# A nanobody against a cyanobacterial nuclease

Target, a nuclease from Cyanophyceae (possibly a single domain of it): MRMNPQSADLLTQLQAATAGLLWLSEMDAPFQVKHWSYPADTPLTTEALLQLTKQPPNALVKALAVDDFFAGATEDQDWFGEEEKAIAARYRELVALLKQHLSDLTVYQVGEVTLDIYVVGRTPEGELVGLATQASET

Starting nanobody (VHH): QVQLVESGGGLVQAGGSLRLSCAASGSTFTLNVMGWYRQAPGKQRDFLAVILINGRTNYADSVKGRFTISRDNAKNTAYLQMNSLKVEDTAVYYCAASEPNEWKPSYWGQGTQVTVSS

In silico complex, binder last:
Amino acid sequence: MRMNPQSADLLTQLQAATAGLLWLSEMDAPFQVKHWSYPADTPLTTEALLQLTKQPPNALVKALAVDDFFAGATEDQDWFGEEEKAIAARYRELVALLKQHLSDLTVYQVGEVTLDIYVVGRTPEGELVGLATQASET
Amino acid sequence: QVQLVESGGGLVQAGGSLRLSCAASGSTFTLNVMGWYRQAPGKQRDFLAVILINGRTNYADSVKGRFTISRDNAKNTAYLQMNSLKVEDTAVYYCAASEPNEWKPSYWGQGTQVTVSS
Repeated sequence: MRMNPQSADLLTQLQAATAGLLWLSEMDAPFQVKHWSYPADTPLTTEALLQLTKQPPNALVKALAVDDFFAGATEDQDWFGEEEKAIAARYRELVALLKQHLSDLTVYQVGEVTLDIYVVGRTPEGELVGLATQASET
Repeated sequence: QVQLVESGGGLVQAGGSLRLSCAASGSTFTLNVMGWYRQAPGKQRDFLAVILINGRTNYADSVKGRFTISRDNAKNTAYLQMNSLKVEDTAVYYCAASEPNEWKPSYWGQGTQVTVSS
């Protein structure tokens, strides 16, 4: 499937924004930039999400607004050292980048103990673009 | 419902040591950030030390080298070893903790009094 030049540029920007960034849990996981083939005018259902991500069709899915998912990572805290301040700044930049280029942003958490996490949005042309990562919540 | 209970406070002479404990109960998950704050009368609550679920620590400059934080993830318990205590360390010490994947503390204990006498 051929991607238009603006979408290819977005994927490059997302790779740069997420390089070396880890989603912190009991397991630290990198982000992978994703492009999913899906019809532009078709709403993304839970069933379609599971199929696109090759998850079991009966997997538990929780959906969150992108701001709710990242809220805990984007606000500086009084206990932050310089490393945490830099990480929070990167997350603020990442969220801004996602919102600038994508609509219908939703975060899907798939599973129960080990979560596969998909940040999914649509380009102006209707392509599904986003991020994948993992967390462990035991 | 998560509850944090501090213990180990008390009266100690300057130069002495105390070890504080913070036990979390009512949680079905391992807390991400666990930490210690203190508040002296008439002052704002001050950050002292945190330890993250992955073991990384940050300390306030005022306590570096004297205080050591540790945690036991299986017990959802954090510890603060306080050495070389000074009169200015006199305060109510609070445990704080956060939900998974969150940095902002949302759970707070009732506090334990530490009094350092000269």

The site comprised a loop stretch from target Trp23 to Asp28, a region from Gly72 to Ala88 containing the Trp79 loop and helical Glu83 and Glu84, and the C-terminal residues Ala135 to Thr138. In the starting design, binder Val33, Phe47, Val50, Leu52 and Trp103 gathered around target Trp79. Residues are numbered sequentially along each chain, without an antibody numbering scheme.

All structures and outcomes here were computed, and none was measured. Each step altered the reference, meaning the best design up to that point, and was compared with it.

## CDR2 and CDR1

Step 1. R56K/N58Y, placed in the reference, shifted predicted binding unfavorably. In CDR2, Arg56 had formed a salt bridge with target Glu84, and Lys56 paired with both Glu83 and Glu84. Asn58 had hydrogen-bonded to Glu84 and the backbone of target Trp79. Tyr58 kept a bond to Glu84 and lay against both residues, but gave up the backbone bond. Binder Trp103 also lost its hydrogen bond to Trp79, and Lys104 left target Gln77. The bulkier tyrosine may have disturbed the fit around this loop, although the step did not separate the two changes.

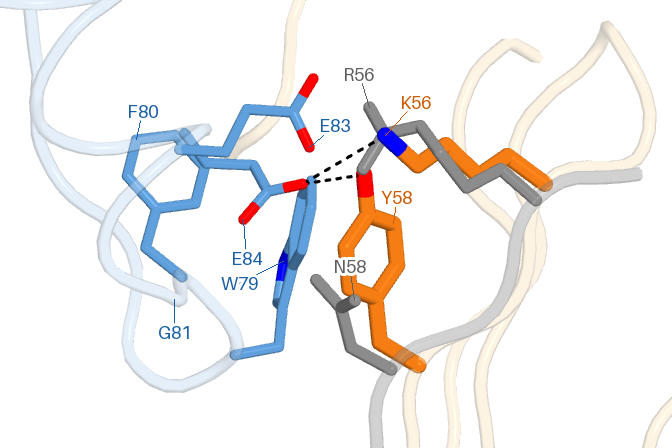
R56K/N58Y near target Trp79, Glu83 and Glu84, with old side chains in gray, new ones in orange and target residues in blue. These views use one predicted model apiece and draw its polar contacts as dashes; only those that persist from model to model count as bonds in the text.

Step 2. From what the model said, N32Y likely diminished binding. Asn32 in CDR1 had only grazed target Leu24. With tyrosine there, the complex could not be placed reliably, leaving no contacts to explain the result.

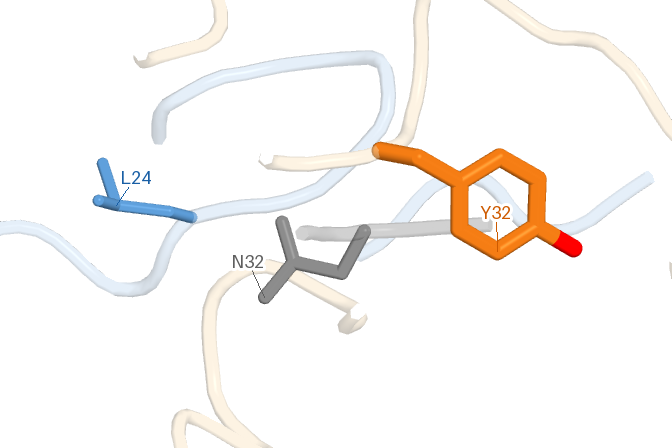
N32Y beside target Leu24.

Step 3. With L52N, predicted binding deteriorated sharply. Leu52 in CDR2 had rested against target Leu24 and Trp79, and the variant yielded no dependable binding arrangement. A polar amide was probably a poor substitute between two hydrophobic side chains, since burying it costs hydrogen bonds to water.

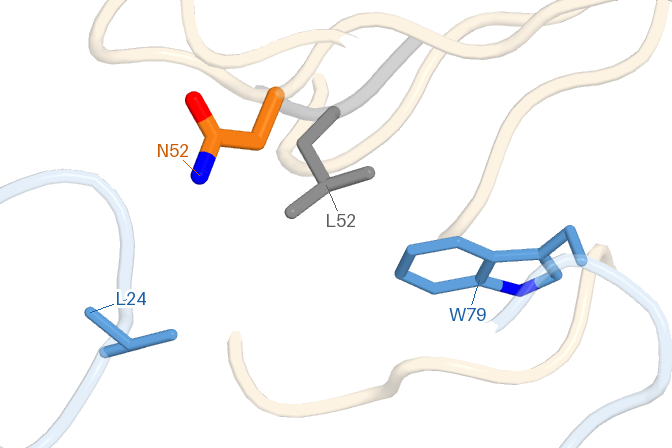
L52N with target Leu24 and Trp79.

Step 4. The T28S variant was set against the reference, and its computed binding was about the same. Threonine and serine at this CDR1 position both merely brushed target Thr138, so the missing methyl group apparently had little to do. Thr28 stayed.

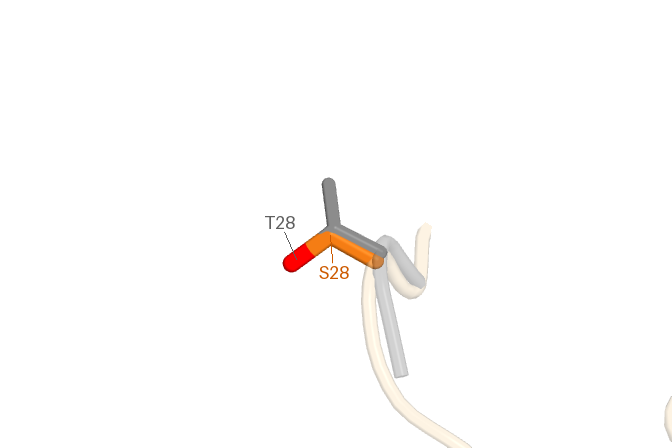
T28S, with no target residue near enough to be drawn.

Step 5. Checked in silico, V33W/L52Y looked like a major downgrade. Val33 in CDR1 and Leu52 had both lain against target Trp79, with Leu52 also reaching Leu24. With both enlarged, the model settled on no trustworthy pose. Two aromatic rings may have overfilled the space, but neither could be blamed individually. The starting design remained the reference.

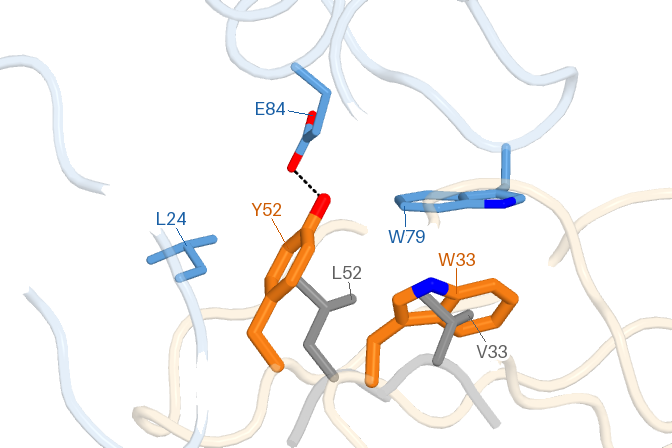
V33W/L52Y with target Leu24, Trp79 and Glu84.

## Around target Trp23 and Leu24

Step 6. N101H shifted predicted binding favorably. Asn101 in CDR3 had hydrogen-bonded to target Trp23 and Glu137 while resting on Trp23. His101 preserved those contacts, also lay against Glu137, and added a hydrogen bond to the backbone of Leu24. Binder Ile53 gained contact with Leu24 too. Histidine offers polar atoms on a flat ring, and the new link to the target backbone plausibly steadied CDR3. This variant became the reference.

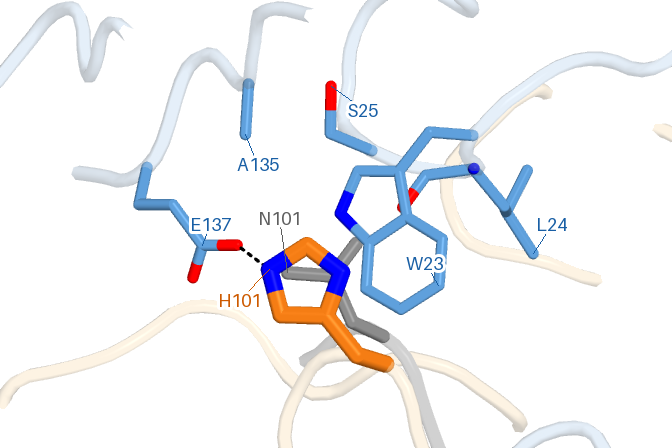
N101H among target Trp23, Leu24, Ser25 and Glu137.

Step 7. According to the model, L52V likely weakened binding. The shorter valine still met target Trp79 but no longer reached Leu24. Binder Ile53 also lost Leu24, Asn54 lost a hydrogen bond to target Asp28, and His101 stopped leaning on Glu137. Gains between binder Thr30 and target Glu26, and between Trp103 and Leu24, did not compensate. Taken with L52N, this suggested that both length and hydrophobicity mattered here, and Leu52 was retained.

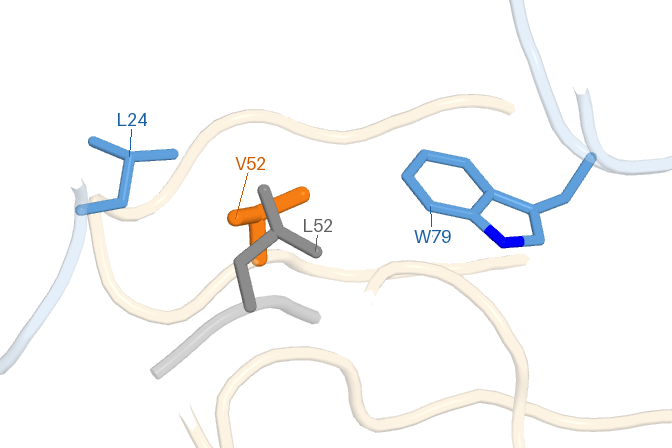
L52V with target Leu24 and Trp79.

Step 8. With N32Y/P105L, predicted binding improved greatly over the reference. Where Asn32 had hardly reached target Leu24, Tyr32 settled against Leu24 and Ser25. In CDR3, Pro105 had only skimmed target Gln77 and Trp79, whereas Leu105 sat against the Trp79 side chain. Binder Trp103 gained Leu24, while Ile53 lost Leu24 and Ser25, and Asn54 lost Leu24.

Both changes were carried forward. Since N32Y alone had fared worse in step 2, the tyrosine's effect appeared to depend on the surrounding sequence.

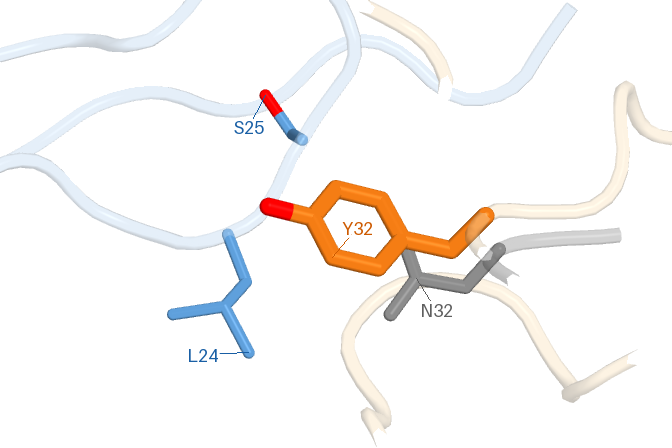
N32Y beside target Leu24 and Ser25.

## CDR3 beside target Trp79 and Gly72

Step 9. The L105P reversion was compared with the new reference, and its computed binding was far inferior. Proline lost the leucine's contact with target Trp79 and only grazed Gln77. Binder Tyr32 came away from Leu24 and Ser25, and Thr30 lost its backbone hydrogen bond with target Thr138. New contacts from binder Leu31 to Glu26 and from Phe47 to Asp78 did not offset this.

The reversion isolated Leu105 as necessary for the gain in step 8, and suggested that it also helped seat CDR1. Whether Tyr32 added anything itself remained untested. Leu105 stayed.

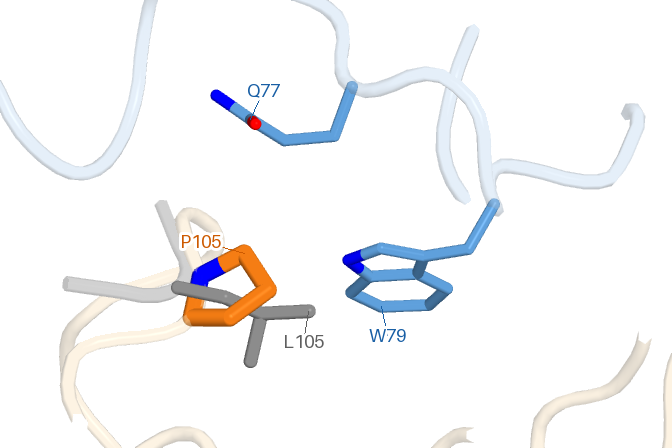
L105P near target Gln77 and Trp79.

Step 10. In silico, E102S looked like an upgrade. Both glutamate and serine at this CDR3 position lay against target Gly72, so the contacts did not explain the difference. One possibility was that removing a negative charge eased the approach to a site rich in acidic residues. Ser102 joined the reference.

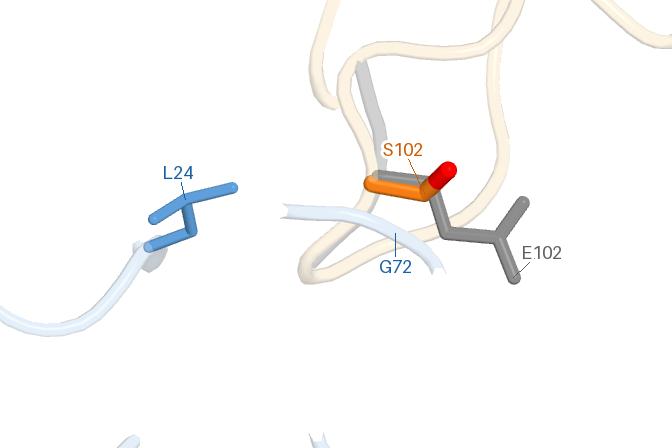
E102S with target Leu24 and Gly72.

Step 11. V33A/L105R, introduced into the reference, moved predicted binding strongly in the unfavorable direction. Ala33 still touched target Trp79, as valine had, but Arg105 found no stable partner in place of the leucine's contact. The pose shifted: binder Tyr32 left target Leu24 and Ser25, and Ile53 left Glu26, while Leu31 picked up Glu26 and His101 rested on Leu24. Losing the nonpolar contact at position 105 was a plausible cause, although the alanine's share was unknown.

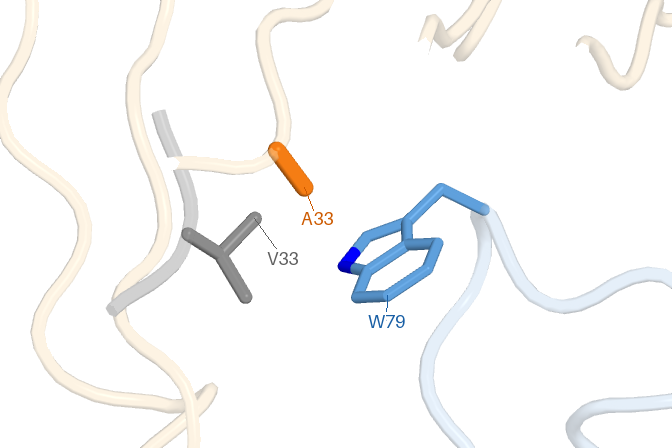
V33A beside target Trp79.

Step 12. The model indicated that V33W likely reduced binding by a wide margin. Trp33 contacted target Trp79 just as Val33 had, but binder Leu105 lost its hold on that residue. The large indole probably crowded a space the two binder positions had to share, so Val33 was kept.

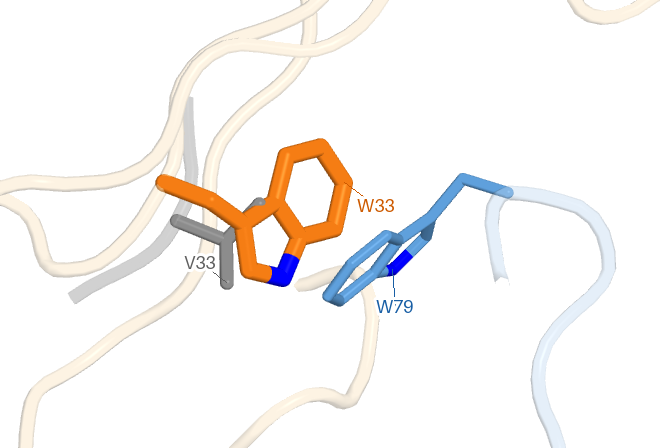
V33W beside target Trp79.

## The polar margins and the Trp79 loop

Step 13. With R56K, predicted binding held steady. Arg56 in this reference formed salt bridges with target Glu83 and Glu84 and also lay along Glu83. Lysine dropped that packing but kept the salt bridges, suggesting that either positive side chain served. This pointed toward N58Y as the problem in step 1, though the background had since changed. Arg56 remained.

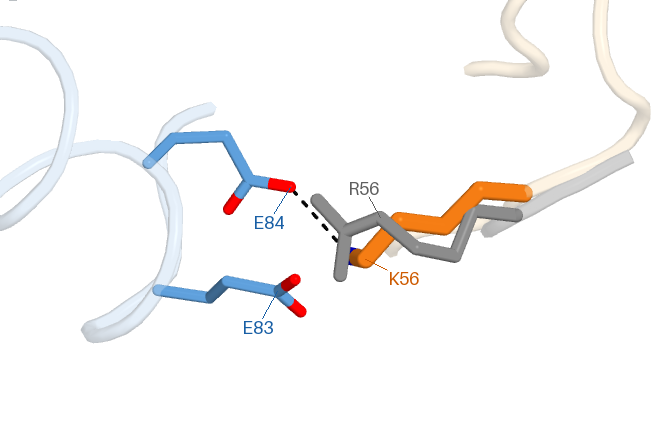
R56K facing target Glu83 and Glu84.

Step 14. Set against the reference, L105Q was computed to bind far less well. Glutamine made only glancing contact with target Gln77 and Trp79, and a new contact between binder Thr30 and target Glu26 did not make up for it. Glutamine is close to leucine in size but polar, which supported the inference that this position needed a nonpolar side chain able to reach Trp79. The reference was unchanged.

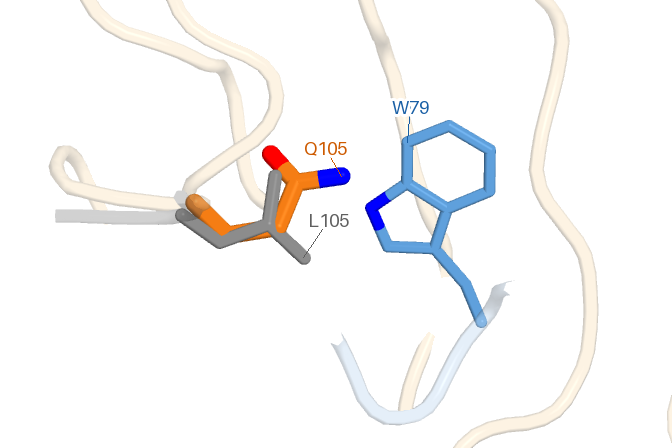
L105Q beside target Trp79.

Step 15. Checked in silico, L31F/H101G looked like a wash. Neither leucine nor phenylalanine at CDR1 position 31 engaged the target consistently. His101 had rested on target Trp23, Ser25 and Glu137 and hydrogen-bonded to Glu137 and the Leu24 backbone. Gly101 retained only a bond to the Leu24 backbone, made through its own backbone.

Histidine and glycine shared this link, which Asn101 had lacked, so it may have mattered more than the ring's packing. A compensating effect of Phe31 could not be excluded. Neither change was kept.

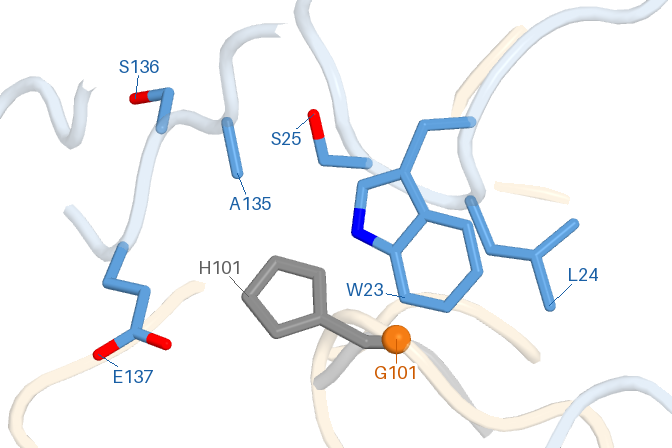
H101G among target Trp23, Leu24, Ser25 and Glu137.

## The resulting interface

The best design overall was the reference from step 10, carrying N32Y/N101H/E102S/P105L. It was predicted to bind far better than the start, with a confidently modelled interface.

Final nanobody: QVQLVESGGGLVQAGGSLRLSCAASGSTFTLYVMGWYRQAPGKQRDFLAVILINGRTNYADSVKGRFTISRDNAKNTAYLQMNSLKVEDTAVYYCAASEPHSWKLSYWGQGTQVTVSS

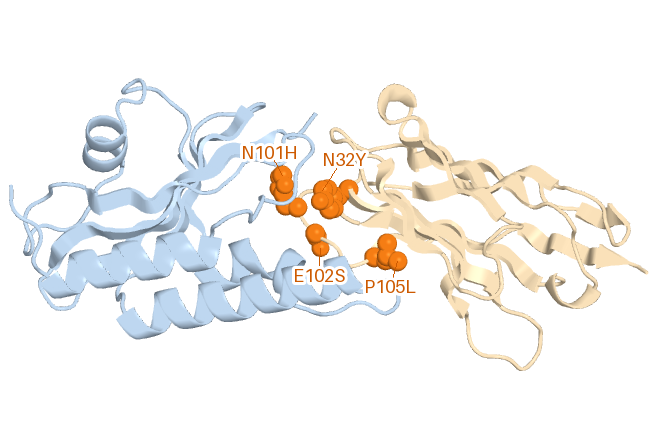
The whole final complex, with the target in pale blue, the binder in pale orange and side chains differing from the start as orange spheres.

## What this target wants from a binder

Above all, the predictions favored a close-fitting nonpolar enclosure for target Trp79, built from binder Val33, Phe47, Val50, Leu52, Trp103 and Leu105. They preferred a compact side chain at position 33 and leucine at 52 and 105. Trp103, never varied, also reached target Leu24, Phe80, Ile87 and Ala88, and Tyr32 covered Leu24 and Ser25 when accompanied by Leu105.

Around that core, the models favored a positive residue at 56 for target Glu83 and Glu84, a residue at 101 able to bond to the Leu24 backbone, and serine over glutamate at 102. The best design also kept hydrogen bonds from Asn58 to the Trp79 backbone and Glu84, from Tyr37 to Asp78, and from Thr30 to Thr138. Positions 28 and 31 appeared tolerant of the changes tried.

The predictions argued against tryptophan at 33, a shorter or polar residue at 52, and proline or glutamine at 105. Arginine at 105 and tyrosine at 52 or 58 were also suspect, though each was tested only alongside another change.